Side-chain swaps in a minibinder against a plant UfSP1/2/DUB domain protein

The target was a UfSP1/2/DUB catalytic domain-containing protein from flowering plants (Mesangiospermae), possibly a single domain of it: MQGWGCAYRSLQTIVSWYRLQQYSSIDVPSHREIQQVLVEIGDKDPSFIGSREWIGAIELSFVLDKLLGVSCKIINVRSGDELPEKCRELARHFETQGTPVMIGGGVLAYTLLGVDYNEASGDCAFLILDPHYTGADDLKKIVNGGWCGWKKSVDNKGRSFFLKDKFYNLLLPQRPNMV

The starting design was a 69-residue minibinder: MTEEEIEEFVELAEQLVKNGEVAVPDVRGILSEEELERVKEVAKKRGRKSSSFLAVLLVIILFFKASKS

The predicted pose of the binder on its target:
């Protein structure tokens, strides 16, 4: 149920970042407002407004362009096994652009809030907001319930958080090019 | 932010702390200089002075501020 809304929440986090960095004074859009933008630009039919339809990285990039005039880089990943290979690029993204990142996988979206990359071993951990969260906005419940936390490519039982038979994409919002 | 909120953020960051260097979103300027010093002081009282701890702490604060919008 909540999975339809996880990309919307990731977009809201990204817009909030632009506000807090003082690049924009727009209000963070509601779910309905995000849907309205997609209809206004011709991406979705009017019936999309008020629906429980999920959106992906491409839709988020359209909304960010419309609302903020910023571009996004999208990295496509064929398999969850290939995500650790992107860790260096993600670290450089955080250093140079500084935005939160969305990881999309099917109908689910994660908000990527950090990476911990060990260059010697190649090990990578991802600081993730899990899209299955449906509780109140209580940070204690989110963290204590495991909805936000570090995820390794392979857990302590040898299981992968990112699945080898699943496509992922990474949405990397960019800083405005205002000079 | 209240002192109680700062203590809560520090406690949550302790659950998420990494000992290595981490790369996180840019969190400079999300707090005033006064707020940042208060946050650092609470973390310091709990023995948390590392740059990676502070980075994770500020990301939690960013997420919380984003969720309130």
């Amino acid at each position: 149920m909540q999975g339809w809304g996880c990309a919307y929440r990731s977009l809201q986090t990204i817009v909030s970042w632009y506000r807090l960095q003082q690049y924009s004074s727009i209000d963070v859009p509601s779910h309905r407002e995000i849907q309205q933008v997609l209809v206004e630009i011709g991406d979705k039919d009017p019936s999309f407004i008020g629906s429980r339809e999920w959106i992906g990285a491409i839709e988020l990039s359209f909304v960010l362009d419309k609302l903020l005039g910023v571009s996004c880089k999208i990295i496509n990943v064929r398999s969850g096994d290939e995500l650790p290979e992107k860790c260096r690029e993600l670290a450089r993204h955080f250093e140079t652009q500084g935005t939160p990142v969305m990881i999309g996988g099917g109908v689910l979206a994660y908000t990527l809030l950090g990476v911990d990359y060990n260059e010697a071993s190649g090990d990578c951990a991802f600081l993730i907001l899990d899209p299955h969260y449906t509780g109140a906005d209580d940070l204690k419940k989110i963290v204590n319930g495991g909805w936000c936390g570090w995820k390794k490519s392979v857990d302590n039982k040898g299981r992968s958080f990112f699945l080898k038979d699943k496509f992922y994409n990474l949405l990397l919002p960019q800083r405005p090019n205002m000079v | 932010m209240t002192e109680e909120e700062i203590e809560e953020f520090v406690e949550l960051a302790e659950q998420l702390v990494k000992n290595g260097e981490v790369a996180v979103p840019d969190v400079r300027g999300i707090l005033s200089e006064e707020e940042l010093e208060r946050v650092k002081e609470v973390a310091k009282k709990r023995g948390r002075k590392s740059s990676s701890f502070l980075a994770v702490l500020l990301v939690i604060i960013l997420f919380f501020k984003a969720s309130k919008s």

Structures and outcomes were computed rather than measured, with each effect judged by comparing predicted interfaces.

At the site, a long binder loop ran from target Asp116 and Trp150 across a hydrophobic patch formed by target Phe94, Thr99, Pro100 and Leu113. Binder helix 1 leaned on the target helix carrying Leu139, Lys140 and Val143, while binder helix 3 lay against target Trp17, Leu113 and Leu129. Each step was built on and compared with the reference, meaning the best design so far.

1. V59Y lowered predicted affinity sharply. Binder Val59, in helix 3, had rested against Leu113 on a target strand, and with tyrosine the binder could not be placed reliably. A space suited to valine probably could not hold a phenol ring.

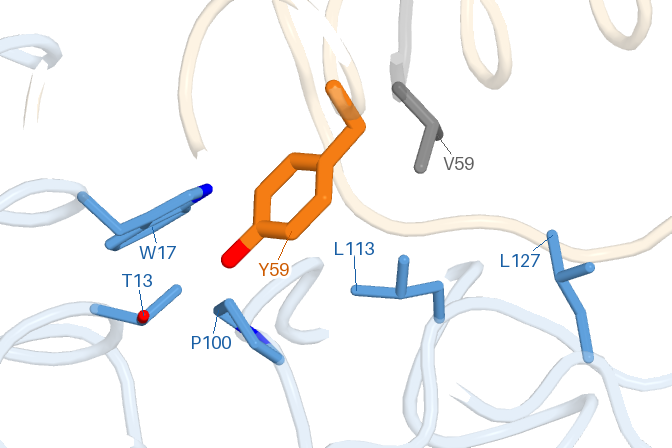
V59Y is shown with the old side chain in gray, the new one in orange, and target Thr13, Trp17, Pro100, Leu113 and Leu127 in blue. These views use one predicted model apiece and draw its polar contacts as dashes; the discussion ignores those that don't recur across predictions.

2. D26M underperformed in silico. Binder Asp26, in the long loop, had made backbone hydrogen bonds to target Trp17, Gln21 and Gly98, and a salt bridge to target Arg175. Methionine kept the hydrogen bonds and added packing against target Gln21 and Tyr23, but lost the bridge. A long, nonpolar side chain may have been a poor match for this partly polar spot.

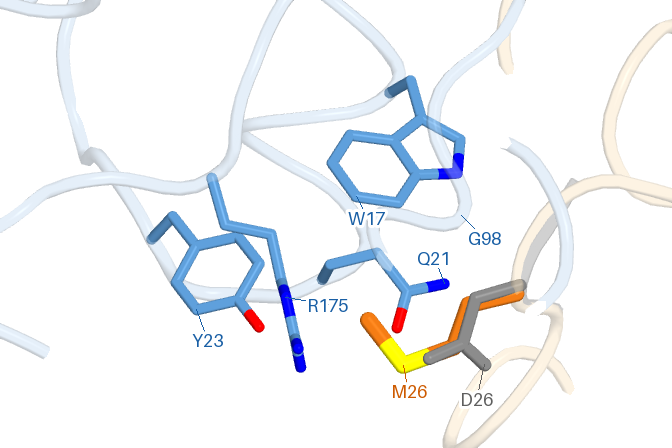
D26M appears among target Trp17, Gln21, Tyr23, Gly98 and Arg175.

3. With E21Q and P25S together, predicted affinity was far lower. Binder Glu21 had only grazed target Asp116, whereas binder Pro25 had covered the hydrophobic patch. The variant had no dependable binding mode. Putting a small, polar serine on that patch seemed the likelier cause, although the swaps were not separated.

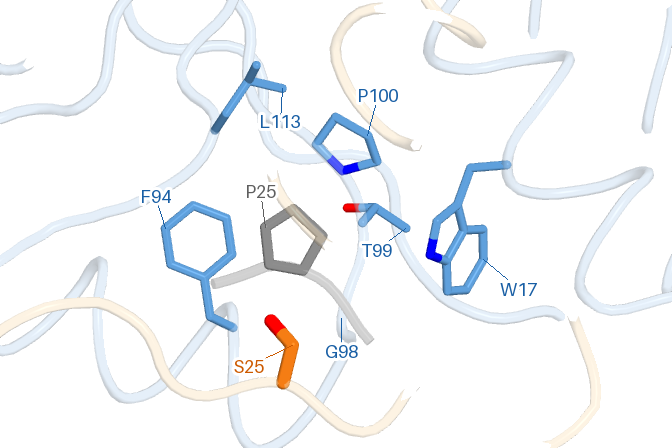
P25S is overlaid on the earlier design's pose, beside target Phe94, Thr99, Pro100 and Leu113.

4. D26N left predicted affinity about level, and the reference stood. Binder Asn26 kept the backbone hydrogen bonds while giving up the bridge to target Arg175 and the packing against target Trp17. The charge therefore looked dispensable, which suggested that methionine's trouble had been its length or its nonpolar character.

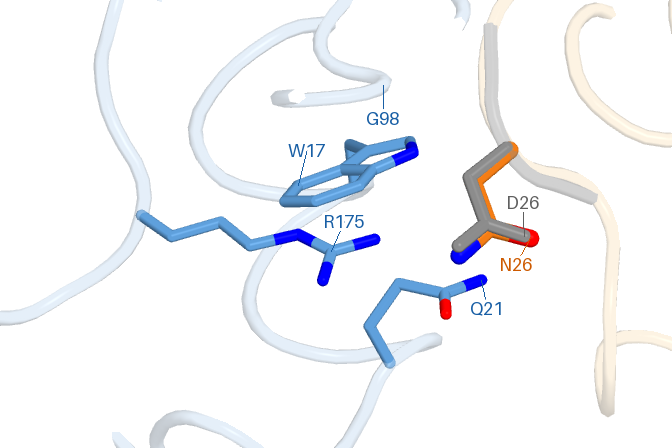
D26N is drawn with target Trp17, Gln21, Gly98 and Arg175.

5. The pair E8L and I60Y underperformed in silico. Binder Glu8 in helix 1 had lain against target Lys140, a contact that leucine did not maintain. Binder position 60 in helix 3 made no lasting contact with either side chain. Removing an acid near a lysine may have cost something, or tyrosine may have disturbed the binder's own packing.

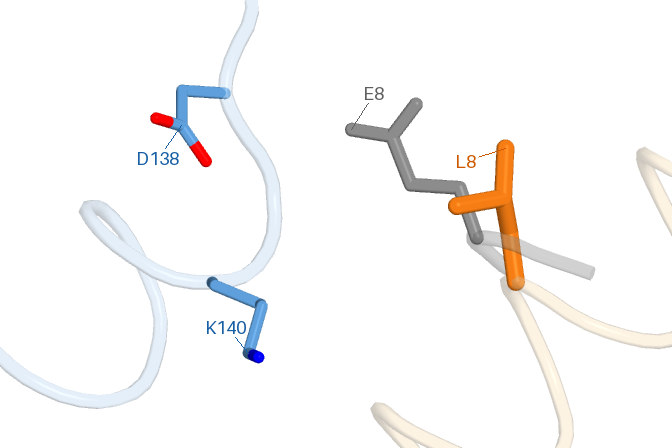
E8L is seen with target Asp138 and Lys140.

6. I30V with V56I gave higher predicted affinity, and both were carried into a new reference. Binder Ile30, in the loop, had brushed target Leu20 and Gln21, and valine brushed only Leu20. Binder position 56 in helix 3 stayed in marginal contact with target Trp150. These small differences did not explain the gain, and neither swap could be credited alone.

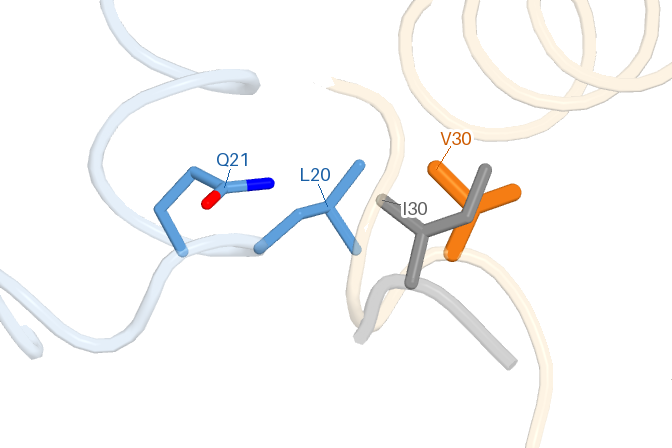
I30V is shown beside target Leu20 and Gln21.

7. Predicted affinity was lower after K18H and P25A. In the binder loop, His18 still lay against target Asp116 and Trp150, but a hydrogen bond replaced lysine's salt bridge to that aspartate. Binder Ala25 gained a backbone hydrogen bond to target Leu113, yet of the whole patch it packed against Phe94 alone. The lost charge pair, the thinner hydrophobic cover or both could have been responsible.

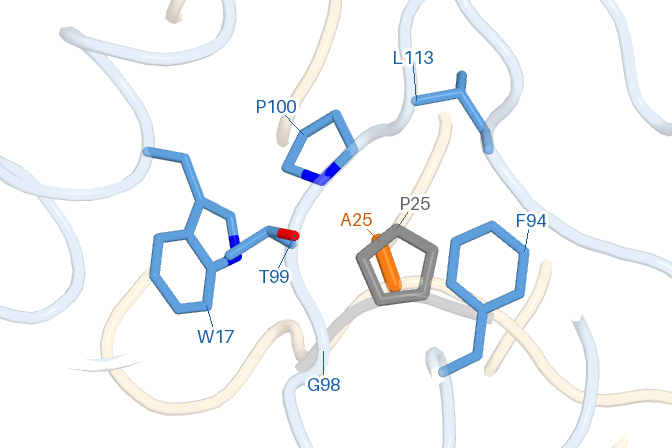
P25A appears with target Phe94, Thr99, Pro100 and Leu113.

8. V22D underperformed in silico by a wide margin. Binder Val22, in the loop, had sat against target Asp116 and Trp150, and the variant yielded no trustworthy complex. Aspartate would have put a negative charge next to another and removed nonpolar cover from the indole, a plausible double penalty.

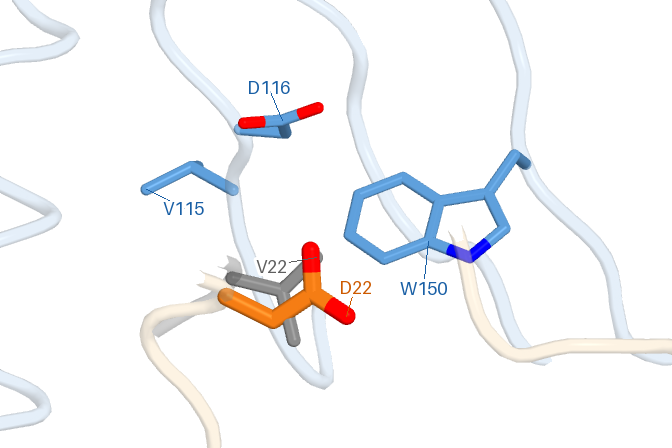
V22D is drawn near target Val115, Asp116 and Trp150.

9. E11Q made essentially no difference in silico and was not kept. Neither side chain at this position in binder helix 1 held a contact with the target, which fitted the apparent indifference to its charge.

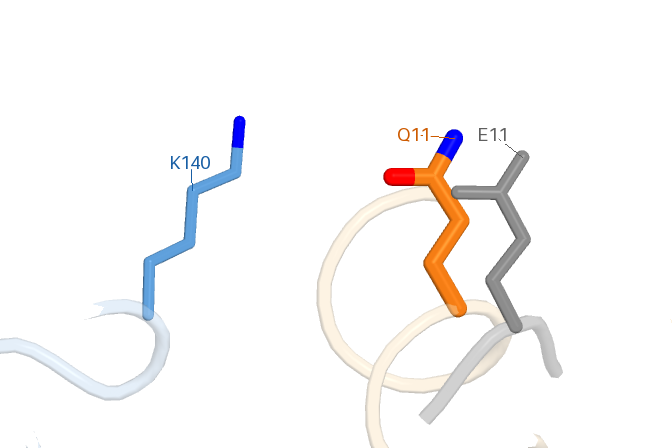
E11Q is shown with target Lys140.

10. G20S and V22F together roughly matched the reference in predicted affinity, and neither was adopted. In the binder loop, Ser20 added a hydrogen bond to target Asp116, while Phe22 met target Asp116 and Trp150 as valine had. Position 22 thus seemed to have room for a larger nonpolar group, and the extra hydrogen bond brought no evident net benefit.

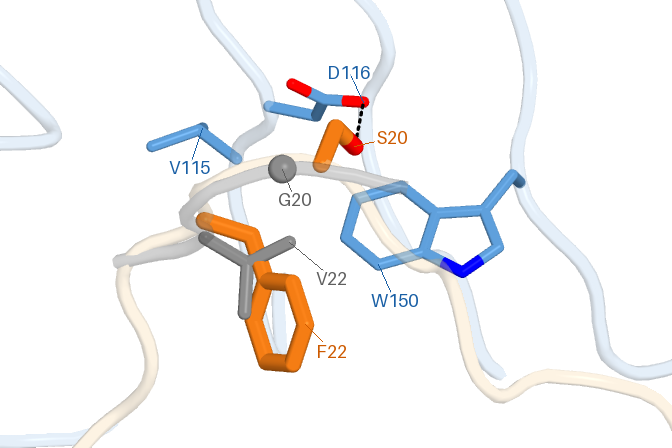
V22F and G20S are seen beside target Val115, Asp116 and Trp150.

11. Combining L12Y and P25L drove predicted affinity far lower. Binder Leu12 in helix 1 had touched target Val143, and binder Pro25 had occupied the patch. No convincing placement remained after the swaps. Either larger side chain might have crowded the interface, and losing proline might also have loosened the loop.

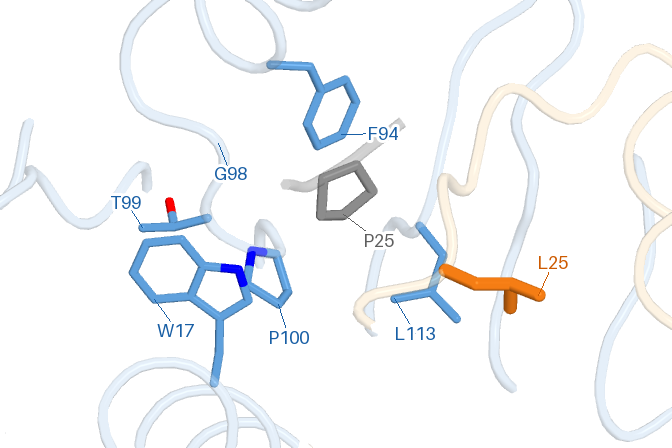
P25L is laid onto the earlier design's pose, among target Phe94, Thr99, Pro100 and Leu113.

12. F63L outperformed the reference in silico and replaced it. Binder Phe63 in helix 3 had contacted target Leu129 and Tyr133. Leucine settled against target Leu113 instead, and binder Ala66 drew away from target Thr13. The gain belonged to this one swap, perhaps because a smaller aliphatic group fitted the hydrophobic face of the target's strands more easily than a rigid ring.

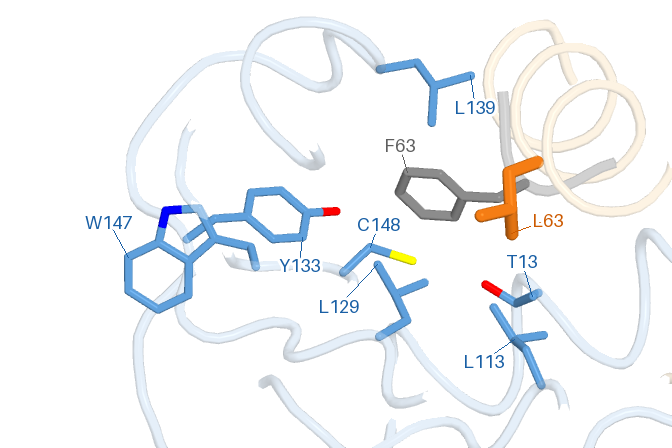
F63L appears among target Leu113, Leu129, Tyr133, Leu139 and Cys148.

13. S67L plus S69Q raised predicted affinity again, and the pair joined the reference. Binder Ser67, late in helix 3, had scarcely reached target Asp137, whereas leucine nestled against target Asp137, Leu139 and Ile142. At the binder's C terminus, Gln69 kept serine's hydrogen bond to target Ser16 and added both a hydrogen bond and packing with target Arg19. The longer reach of either side chain could have helped.

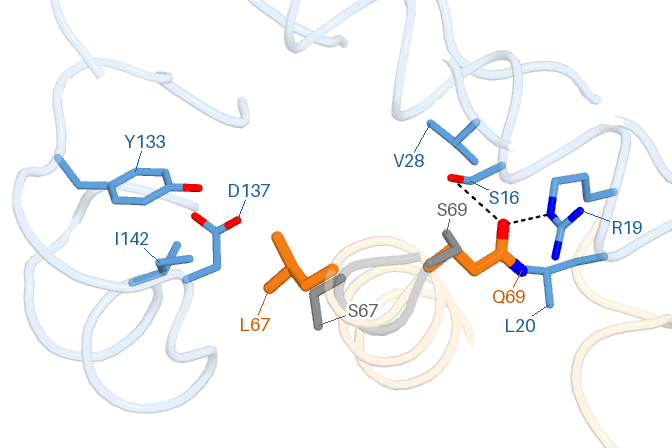
S67L and S69Q are drawn with target Ser16, Arg19, Asp137 and Ile142.

14. I56P lowered predicted affinity. Its light touch on target Trp150 disappeared, and contacts shifted elsewhere: binder Leu63 left target Leu129 and binder Leu67 left target Ile142, although binder Glu21 gained backbone hydrogen bonds. Proline lacks the amide hydrogen that a helix relies on, so it may have altered how helix 3 was seated.

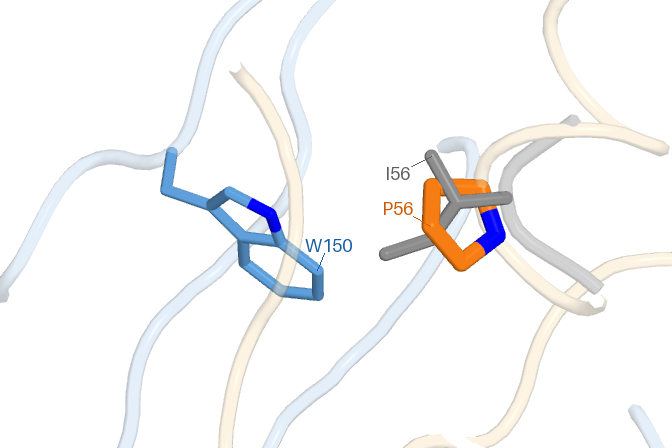
I56P is shown with target Trp150.

15. K18H paired with Q69Y underperformed in silico. Binder His18 again traded the salt bridge to target Asp116 for a hydrogen bond. Binder Tyr69 leaned on target Arg19 and Val28 but lacked glutamine's hydrogen bonds to target Ser16 and Arg19. Both swaps gave up polar interactions, and their shares of the loss could not be separated.

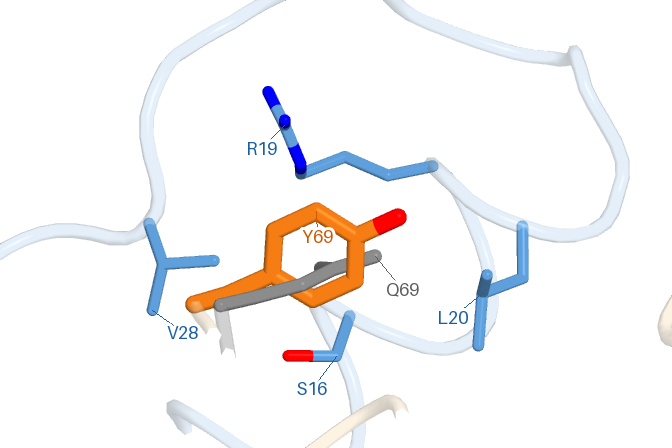
Q69Y is seen with target Ser16, Arg19, Leu20 and Val28.

The best design came from step 13 and carried I30V, V56I, F63L, S67L and S69Q, with a predicted affinity far higher than the start's: MTEEEIEEFVELAEQLVKNGEVAVPDVRGVLSEEELERVKEVAKKRGRKSSSFLAILLVIILLFKALKQ

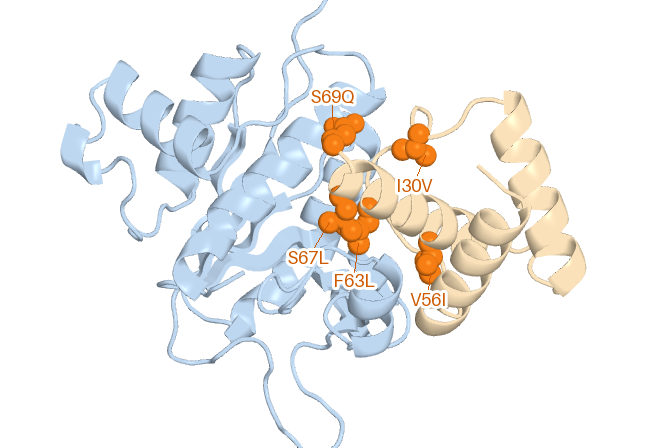
The final complex shows the target in pale blue and the binder in pale orange, with side chains that differ from the start as orange spheres.

Against this target, the predictions favored a binder whose loop kept a nonpolar residue at 22 beside target Trp150, and a short polar residue at 26, charged or not. They also favored designs retaining binder Pro25 on the hydrophobic patch and binder Lys18 opposite target Asp116, though those positions were only changed in paired swaps. The same caution applied to binder Glu8 and Leu12 in helix 1.

Along binder helix 3 and its tail, the predictions favored aliphatic side chains and a polar end: compact Val59, leucine rather than phenylalanine at 63, and Leu67 together with a hydrogen-bonding Gln69. They disfavored a bulky ring at binder position 59, an acid at 22, methionine at 26 and proline at 56.